Engineer: What is the target?

Analyst: It is a PepSY propeptide and peptidase M4 protein from Methylophaga lonarensis, possibly just one domain of it. The site combines charged helices, a strand edge rich in isoleucine and an acidic loop.

Engineer: The target sequence is: MAMPGTLALADIDHRAARELRLSGKILPLERIIEVVREVKTGIIIETELEFEKGRYIYEVEILDDDGLVWEIELDAATAEILKIELDD

The starting design, a 91-residue minibinder, is: MLVVKIKVRRGPGGFEYKFRWYFVDEDEEYETELSPDTPEGLRKVAELLPERYRRSFLRELEEAREAVRKYPEVFLKKGIRIVLPLPPDER

Predicted structure:
Amino acid sequence: MAMPGTLALADIDHRAARELRLSGKILPLERIIEVVREVKTGIIIETELEFEKGRYIYEVEILDDDGLVWEIELDAATAEILKIELDD
Amino acid sequence: MLVVKIKVRRGPGGFEYKFRWYFVDEDEEYETELSPDTPEGLRKVAELLPERYRRSFLRELEEAREAVRKYPEVFLKKGIRIVLPLPPDER
């Protein structure tokens, strides 16, 4: 039985992301990736859309040329970068 | 836009890849059989994609393959996402 209340969802699938984009609640993933590539060069490992604290967050993991993995979080509605951290 | 998700594993002849992809405006997600890390195997995967994405896919995949050879432990654990916008109509 699913628990009532808030679920901490790790990701939102692409069908739900499409609906959010079409309703204007988030930007297209293309815009998010453009912003990521302006701040980090490398190979994209993962993209996830999450809902946290009343807003949608894109998390992007990227491997740089030195073998370091970075996690970049962006506000999915605005593409504002919220956090850039080394991923352990 | 086409999103390709790649899972990497080590097989008896080298790296092997499982591809899944979806178009951002569609509900369906597609999946391949396990592909060997060879030009022939990767070309067969590219042939499953719409023609307009094949060149950019192969270019991005080659960059990803170089990274896999350099940092295999990262990609064996995590994977790769290739995100392909629709190319401009210049041809």

How do we compare mutations in the binder?

Analyst: Each candidate is compared with the parent sequence, the best design so far. All structures and effects on binding are computed predictions, not measurements.

Engineer: What about K78E/V83T? Binder Lys78 lies against target Ile45 and forms salt bridges with Glu61 and Asp87, while Val83 contacts target Ile33.

Analyst: The pair is predicted to diminish binding. Glu78 keeps Ile45 but puts a negative charge near target Glu61, and Thr83 only grazes Ile33 and Arg37. Charge repulsion and poorer hydrophobic contact could both contribute.

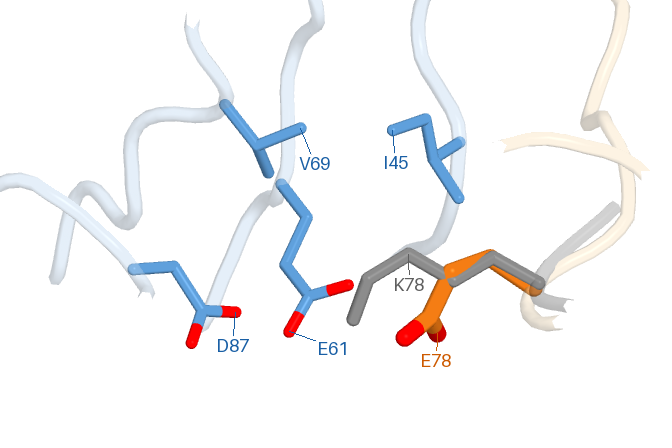
K78E near target Ile45, Glu61 and Asp87, with the old side chain gray, the new one orange and target residues blue. Each close-up shows one of several predicted models, with close polar atoms joined by dashes; some don't hold up in repeat predictions, and the text doesn't count them.

Engineer: And Y71R/V83I? Binder Tyr71 rests against target Leu63, Asp66 and Gly67, and hydrogen-bonds to the backbone of Asp65 and Gly67.

Analyst: Predicted binding is about the same, so the parent sequence stays. Arg71 retains Leu63 and the Gly67 bond, and Ile83 still meets target Ile33. Arginine's long stem and polar tip may partly substitute for tyrosine.

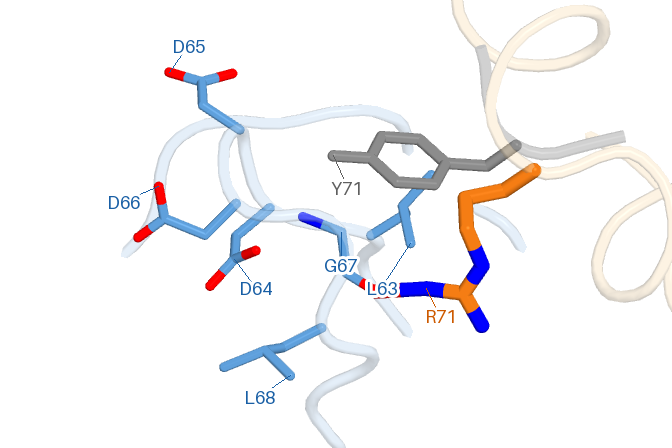
Y71R beside the target segment from Leu63 to Leu68.

Engineer: How does F23I/Y71I fare? Binder Phe23 just brushes target His14, and Tyr71 holds the acidic loop.

Analyst: It is predicted to diminish binding. The pose shifts, Ile23 has no stable contact, and binder Val74 and Phe75 leave target Leu63. Ile71 touches Leu63, but its side chain cannot hydrogen-bond to the loop, a plausible cost.

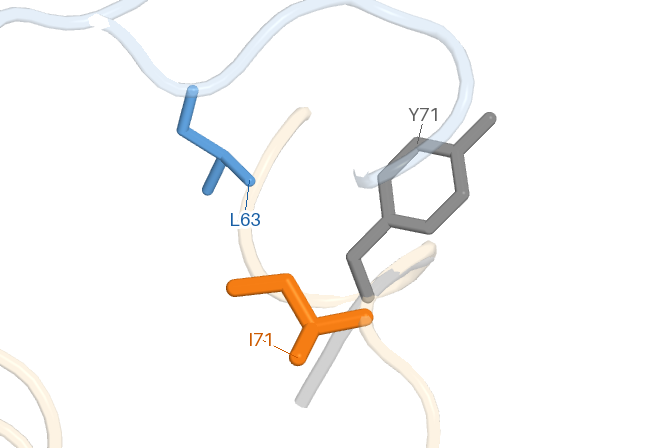
Y71I near target Leu63, with the old binder laid onto the new pose.

Engineer: What of M1D/R81H? Binder Met1 contacts target Leu29 and Glu30. Arg81 runs along target Ile44 to Thr47, with hydrogen bonds and a salt bridge to Glu46.

Analyst: Little change in binding is predicted. His81 keeps the hydrogen bonds without the salt bridge, suggesting that bridge is dispensable. Asp1 sits near the like charge of target Glu30, but binder Val83 picks up Leu29, perhaps compensating.

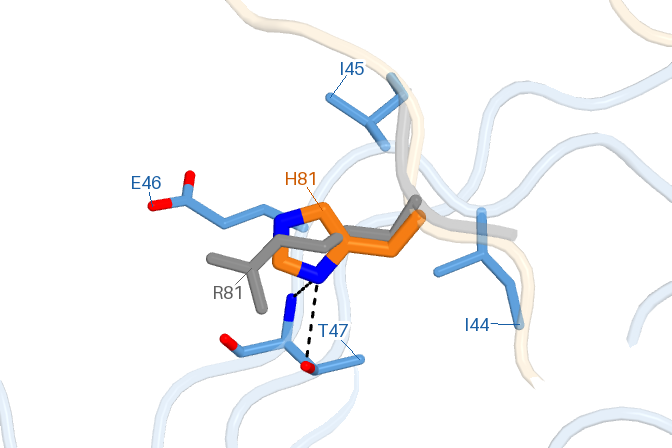
R81H along target Ile44, Ile45, Glu46 and Thr47.

Engineer: Take M1Q/E28K. Besides Met1 on target Leu29 and Glu30, it changes binder Glu28, which skims target His14.

Analyst: These mutations are predicted to diminish binding. Gln1 keeps only Glu30, Lys28 still skims His14, and binder Asp27 loses its backbone bond to that histidine. Leaving Leu29 uncovered may matter, though neither mutation is isolated.

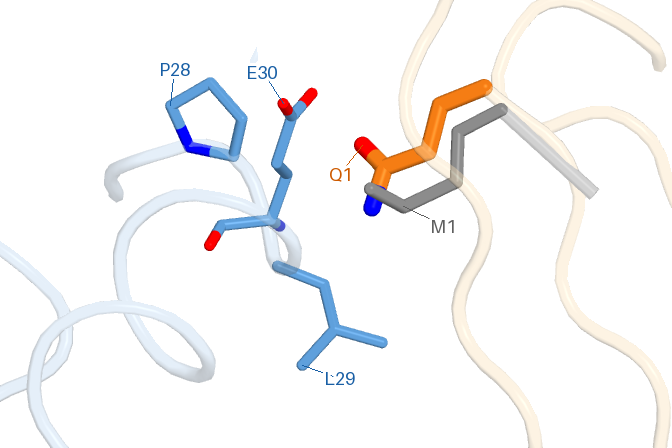
M1Q beside target Pro28, Leu29 and Glu30.

Engineer: And F23M/I80V? Binder Phe23 is marginal at target His14, as is Ile80 at Ile43, Ile44 and Ile45.

Analyst: Binding is predicted to stay level. Both replacements remain hydrophobic and just as peripheral, so the interface probably has little to gain or lose.

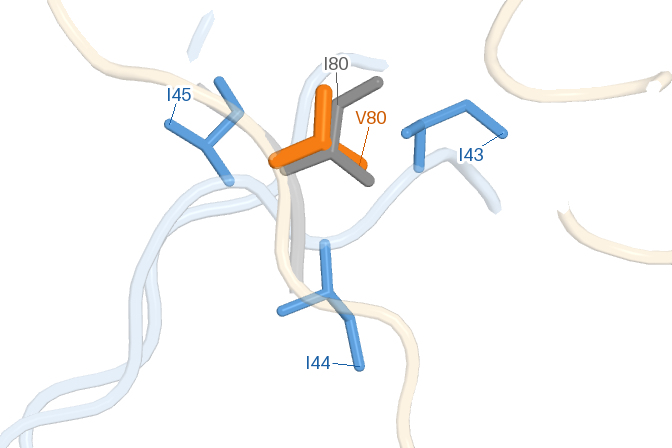
I80V near target Ile43, Ile44 and Ile45.

Engineer: What happens with D27E/K70H? Binder Asp27 makes backbone bonds to target His14 and Arg15, leans on Arg15 and forms a salt bridge with Arg18. Lys70 hardly reaches target Asp65.

Analyst: The prediction is essentially unchanged binding. Glu27 keeps the backbone bonds but loses the bridge and approaches target Glu19, while His70 makes no lasting contact. That particular bridge seems unnecessary here.

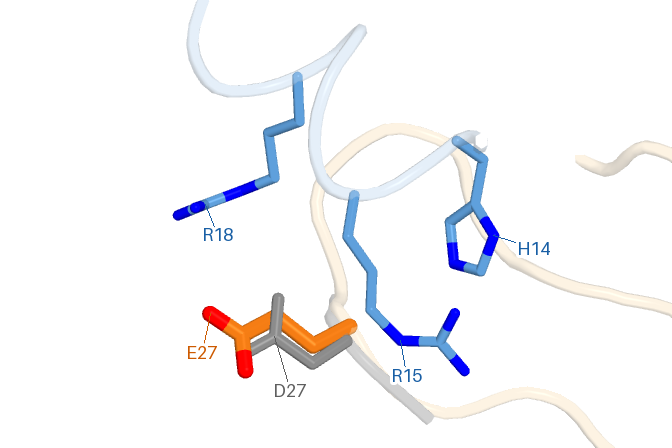
D27E beside target His14, Arg15 and Arg18.

Engineer: Consider Y22Q/A64L. Binder Tyr22 sits against target His14, and Ala64 lightly touches target Ile43.

Analyst: Predicted binding holds steady. The pose shifts, Gln22 disengages, Leu64 stays marginal, and binder residues 25 to 27 lose backbone bonds. New contacts may offset this, including binder Lys5 bonding to His14 and Phe75 meeting target Ile45.

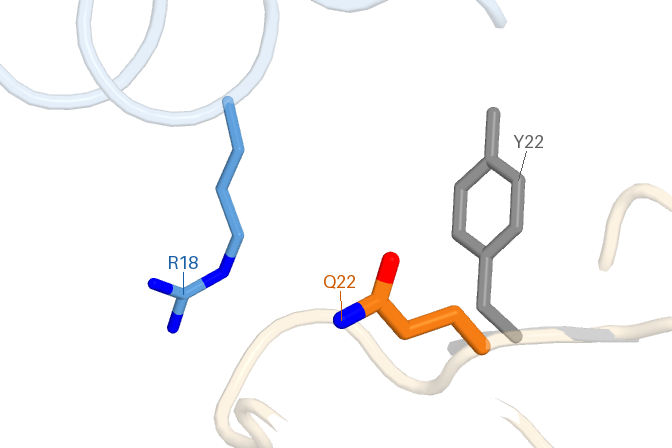
Y22Q with target Arg18, the old binder laid onto the new pose.

Engineer: What about E66R/I82P? Neither binder Glu66 nor Ile82 has a consistent target contact.

Analyst: Together they are predicted to boost binding, and this becomes the parent sequence. Arg66 remains out of contact and Pro82 only brushes target Ile43 and Ile44. Elsewhere, binder Glu60 gains a salt bridge to target Arg37, Lys70 bonds to the Asp65 backbone, and Glu29 meets His14, while Lys78 loses Ile45 and Glu61. The effect looks indirect: proline may reshape its loop, or arginine may suit the acidic target.

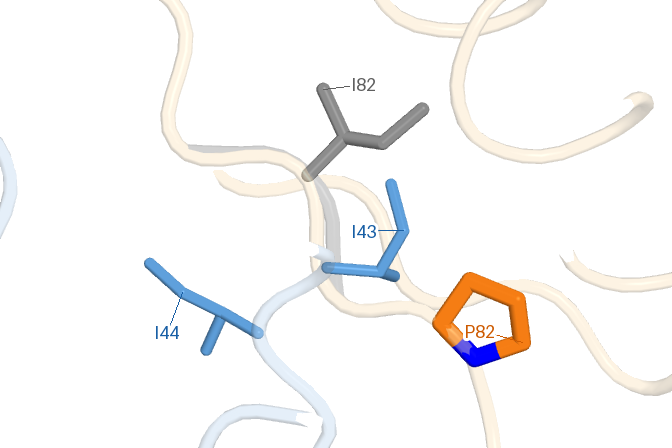
I82P near target Ile43 and Ile44, with the old binder laid onto the new pose.

Engineer: From that parent, how does K77E/R81E do? Binder Lys77 is out of contact, and Arg81 now only skims target Ile44 and Ile45.

Analyst: Binding is predicted to be much the same. Glu77 stays clear and Glu81 is peripheral, which may explain the tolerance, even though binder Lys70, Tyr71 and Phe75 each give up some contact.

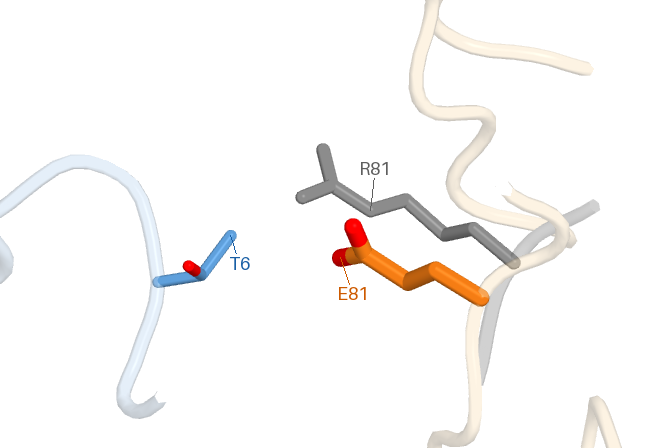
R81E with target Thr6.

Engineer: And Y22D/K70H? Binder Tyr22 meets target His14, while Lys70 now has both a backbone bond and a salt bridge to target Asp65.

Analyst: This candidate is predicted to diminish binding sharply. Asp22 scarcely reaches His14, His70 lets go, and binder Asp27 loses its backbone bond to target Arg15. K70H was tolerated when lysine contributed little, but here both ends of the interface appear to suffer.

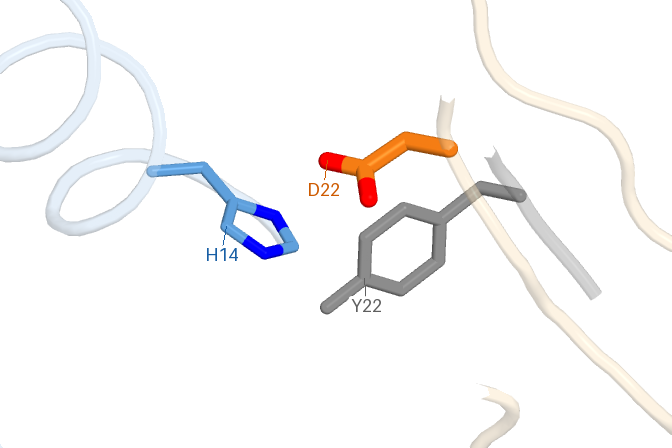
Y22D near target His14.

Engineer: What of M1Q/D27A? Binder Met1 covers target Leu29 and Glu30, and Asp27 engages target Arg15 and Arg18.

Analyst: Again the mutations are predicted to diminish binding greatly. Gln1 misses Leu29, and Ala27 keeps Arg15 contact but loses the Arg18 bridge, its backbone bonding to His14 instead. Binder Lys70 also loses its bridge. Since glutamate was tolerated at 27, negative charge near the arginines may count more than one specific pairing.

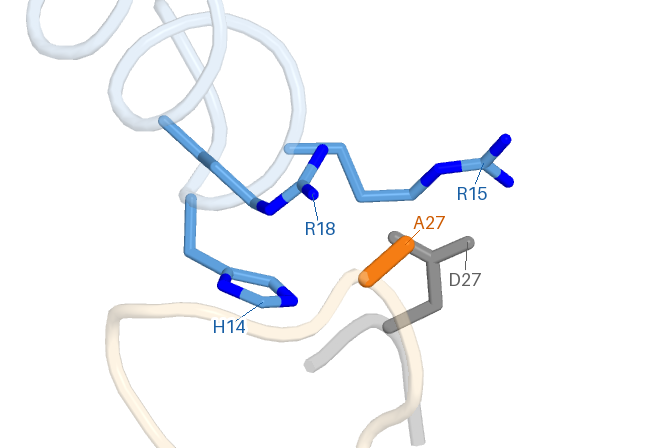
D27A beside target His14, Arg15 and Arg18.

Engineer: Take M1A/Y71Q. Along with Met1 on target Leu29 and Glu30, it replaces Tyr71, now against target Leu63 and bonded to the backbone from Asp65 to Gly67.

Analyst: The change is predicted to diminish binding by a large margin. Ala1 contacts only Glu30, adding a backbone bond, and Gln71 keeps only Leu63. Like isoleucine, and unlike arginine, glutamine makes no bond to the loop, which probably contributes.

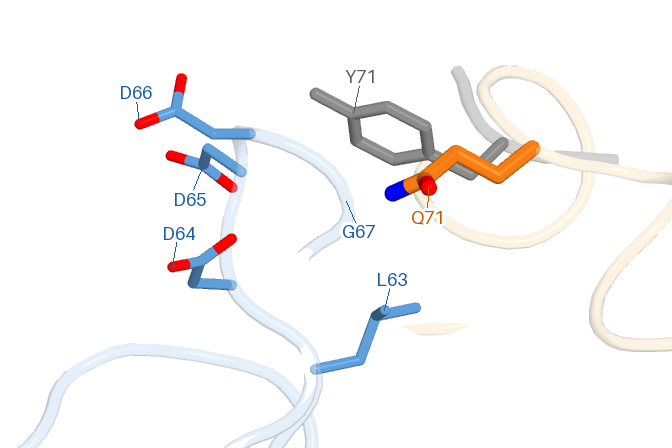
Y71Q beside the target segment from Leu63 to Gly67.

Engineer: How about M1Y/D27Y, replacing the same Met1 at target Leu29 and Glu30, and Asp27 at Arg15 and Arg18?

Analyst: Two tyrosines are predicted to diminish binding. Tyr1 reaches only Glu30. Tyr27 lies against Arg15 with a backbone bond to His14, a bond that binder Glu26 loses. Bulk apparently does not replace the Leu29 contact or the acidic charge.

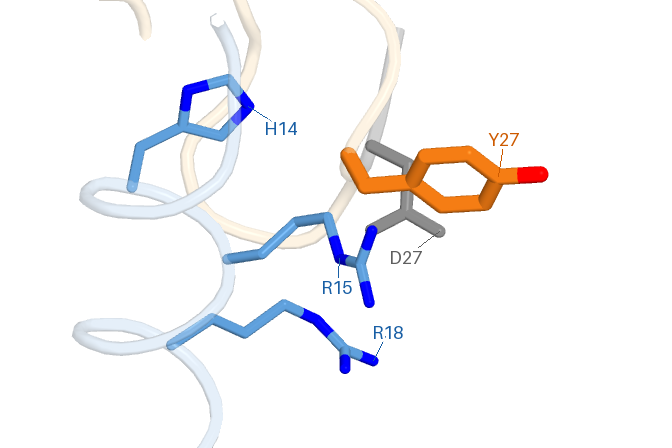
D27Y beside target His14, Arg15 and Arg18.

Engineer: And E63G/F75V? Binder Glu63 grazes target Ile43, and Phe75 nestles against target Ile45 and Leu63.

Analyst: That is predicted to diminish binding severely. The binder has no reliable placement, so new contacts cannot be described. Valine may be too small for the hydrophobic patch, and glycine may destabilize the binder's second helix.

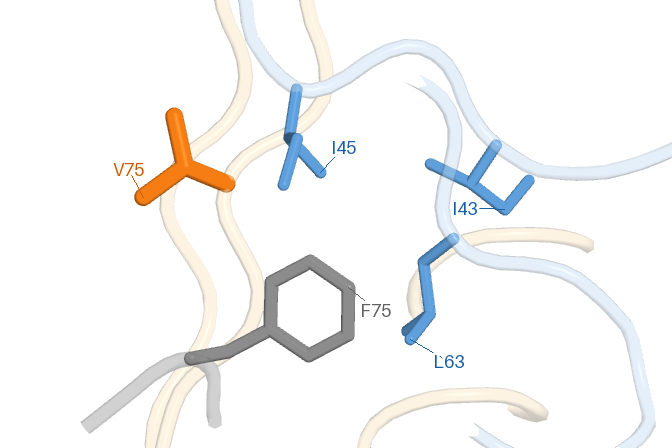
F75V near target Ile43, Ile45 and Leu63, with the variant laid onto the earlier design's pose.

Engineer: What happens with R81G/P85R? Binder Arg81 skims target Ile44 and Ile45, and Pro85 rests on target Ile33 and Ile44.

Analyst: The pair is predicted to diminish binding. Gly81 gains a backbone bond with Ile45 and Arg85 keeps both isoleucine contacts, but the salt bridges from binder Glu60 and Lys70 disappear. A positive charge near target Arg37 might disturb its pairing with Glu60.

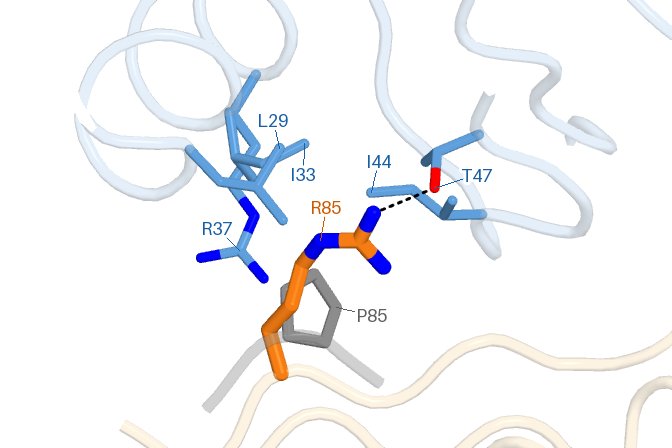
P85R among target Leu29, Ile33, Arg37, Ile44 and Thr47.

Engineer: Consider A64G/V83I. Binder Ala64 is marginal at target Ile43. Val83 now shares a backbone bond with target Ile44 and contacts Ile44 and Ile45.

Analyst: These are also predicted to diminish binding. Gly64 stays marginal, Ile83 keeps the bond but trades Ile45 for Glu46, and binder Lys70 loses its bridge. V83I was tolerated earlier, so its altered setting or a helix loosened by glycine could be responsible.

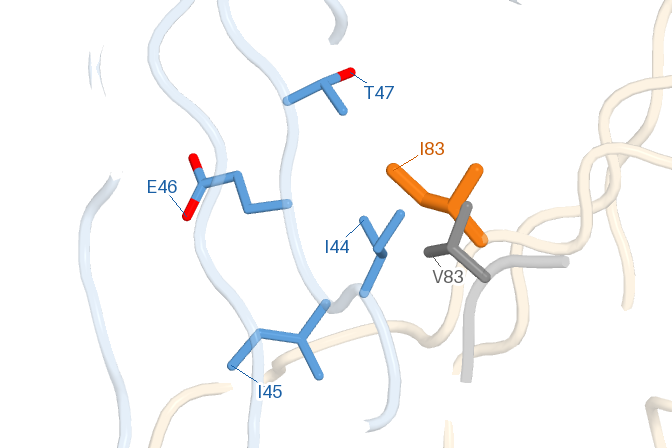
V83I along target Ile44, Ile45, Glu46 and Thr47.

Engineer: What of Y22S/P82Y? Binder Tyr22 lies against target His14, and Pro82 brushes target Ile43 and Ile44.

Analyst: This combination is predicted to diminish binding steeply. Ser22 nearly loses His14, Tyr82 settles on Ile43, and the pose shifts. Binder Asp27, Glu60 and Lys70 lose polar contacts, which new ones at Val24 and Val83 apparently fail to offset.

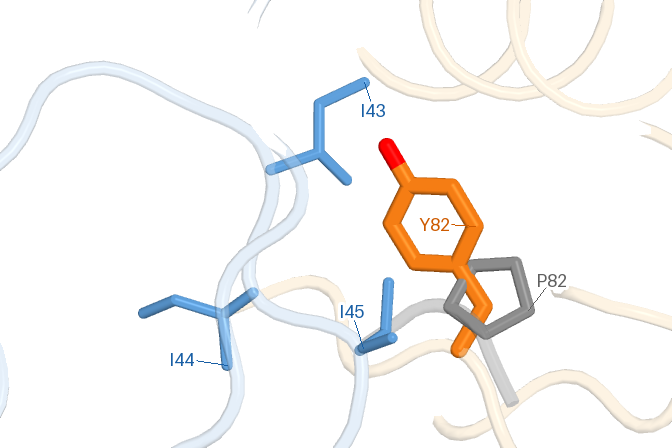
P82Y near target Ile43, Ile44 and Ile45, with the old binder laid onto the new pose.

Engineer: And I80Y/P85A? Binder Ile80 hardly touches target Ile45, and Pro85 rests on target Ile33 and Ile44.

Analyst: They are predicted to boost binding, and both are carried forward. Tyr80 lies against target Ile45, Glu46 and Glu61 and hydrogen-bonds to Glu61. Ala85 keeps Ile33 and gains a backbone bond to target Arg37. The ring's reach and a backbone freed from proline could each help.

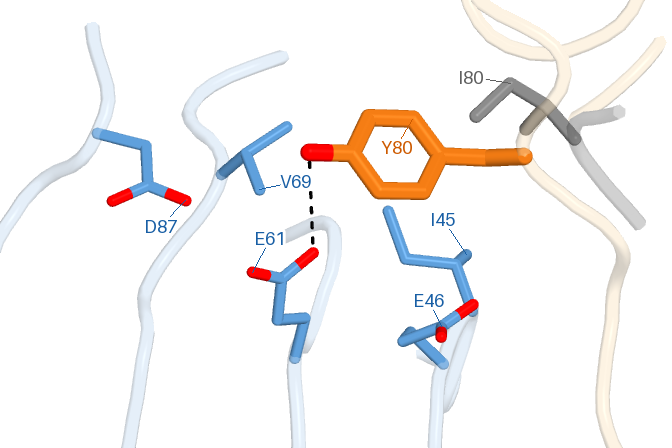
I80Y among target Ile45, Glu46, Glu61, Val69 and Asp87.

Engineer: Which design is best overall?

Analyst: The one carrying E66R/I80Y/I82P/P85A. It is predicted to bind far better than the start, with a confidently modelled interface.

Its sequence is: MLVVKIKVRRGPGGFEYKFRWYFVDEDEEYETELSPDTPEGLRKVAELLPERYRRSFLRELEEARRAVRKYPEVFLKKGYRPVLALPPDER

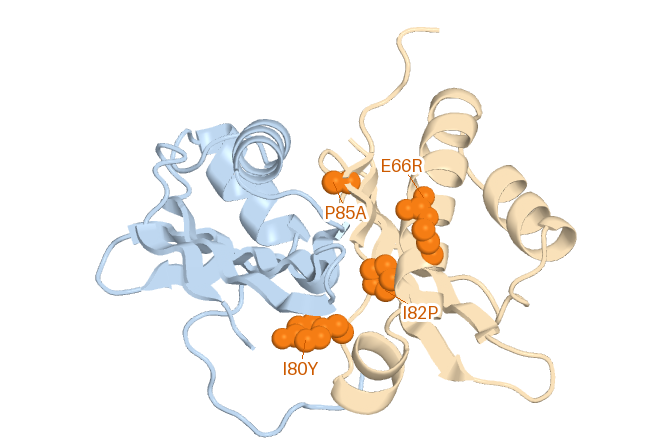
The whole final complex, target pale blue and binder pale orange, with side chains that differ from the start as orange spheres.

Engineer: What does this target want from a binder?

Analyst: The predictions favor the following, though paired mutations leave individual credit uncertain. Cover target Ile45 and Leu63 with large hydrophobic groups such as binder Phe75. Use tyrosines at 71 and 80, where a ring can make close contact while its hydroxyl reaches the acidic loop's backbone or target Glu61. Keep binder Arg81 and Val83 bonding through their backbones to the strand edge, with proline between them and a small residue at 85.

Around that core, match charges: binder Asp25 and Asp27 toward target Arg21 and Arg18, Glu60 toward Arg37, and Lys70 toward Asp65. Retain binder Met1 over target Leu29 and Tyr22 against His14. The predictions disfavor candidates with glycine in the second helix, small residues at 22 or 75, an uncharged 27, an acidic 78, arginine at 85, or a residue at 71 that fails to bond to the loop.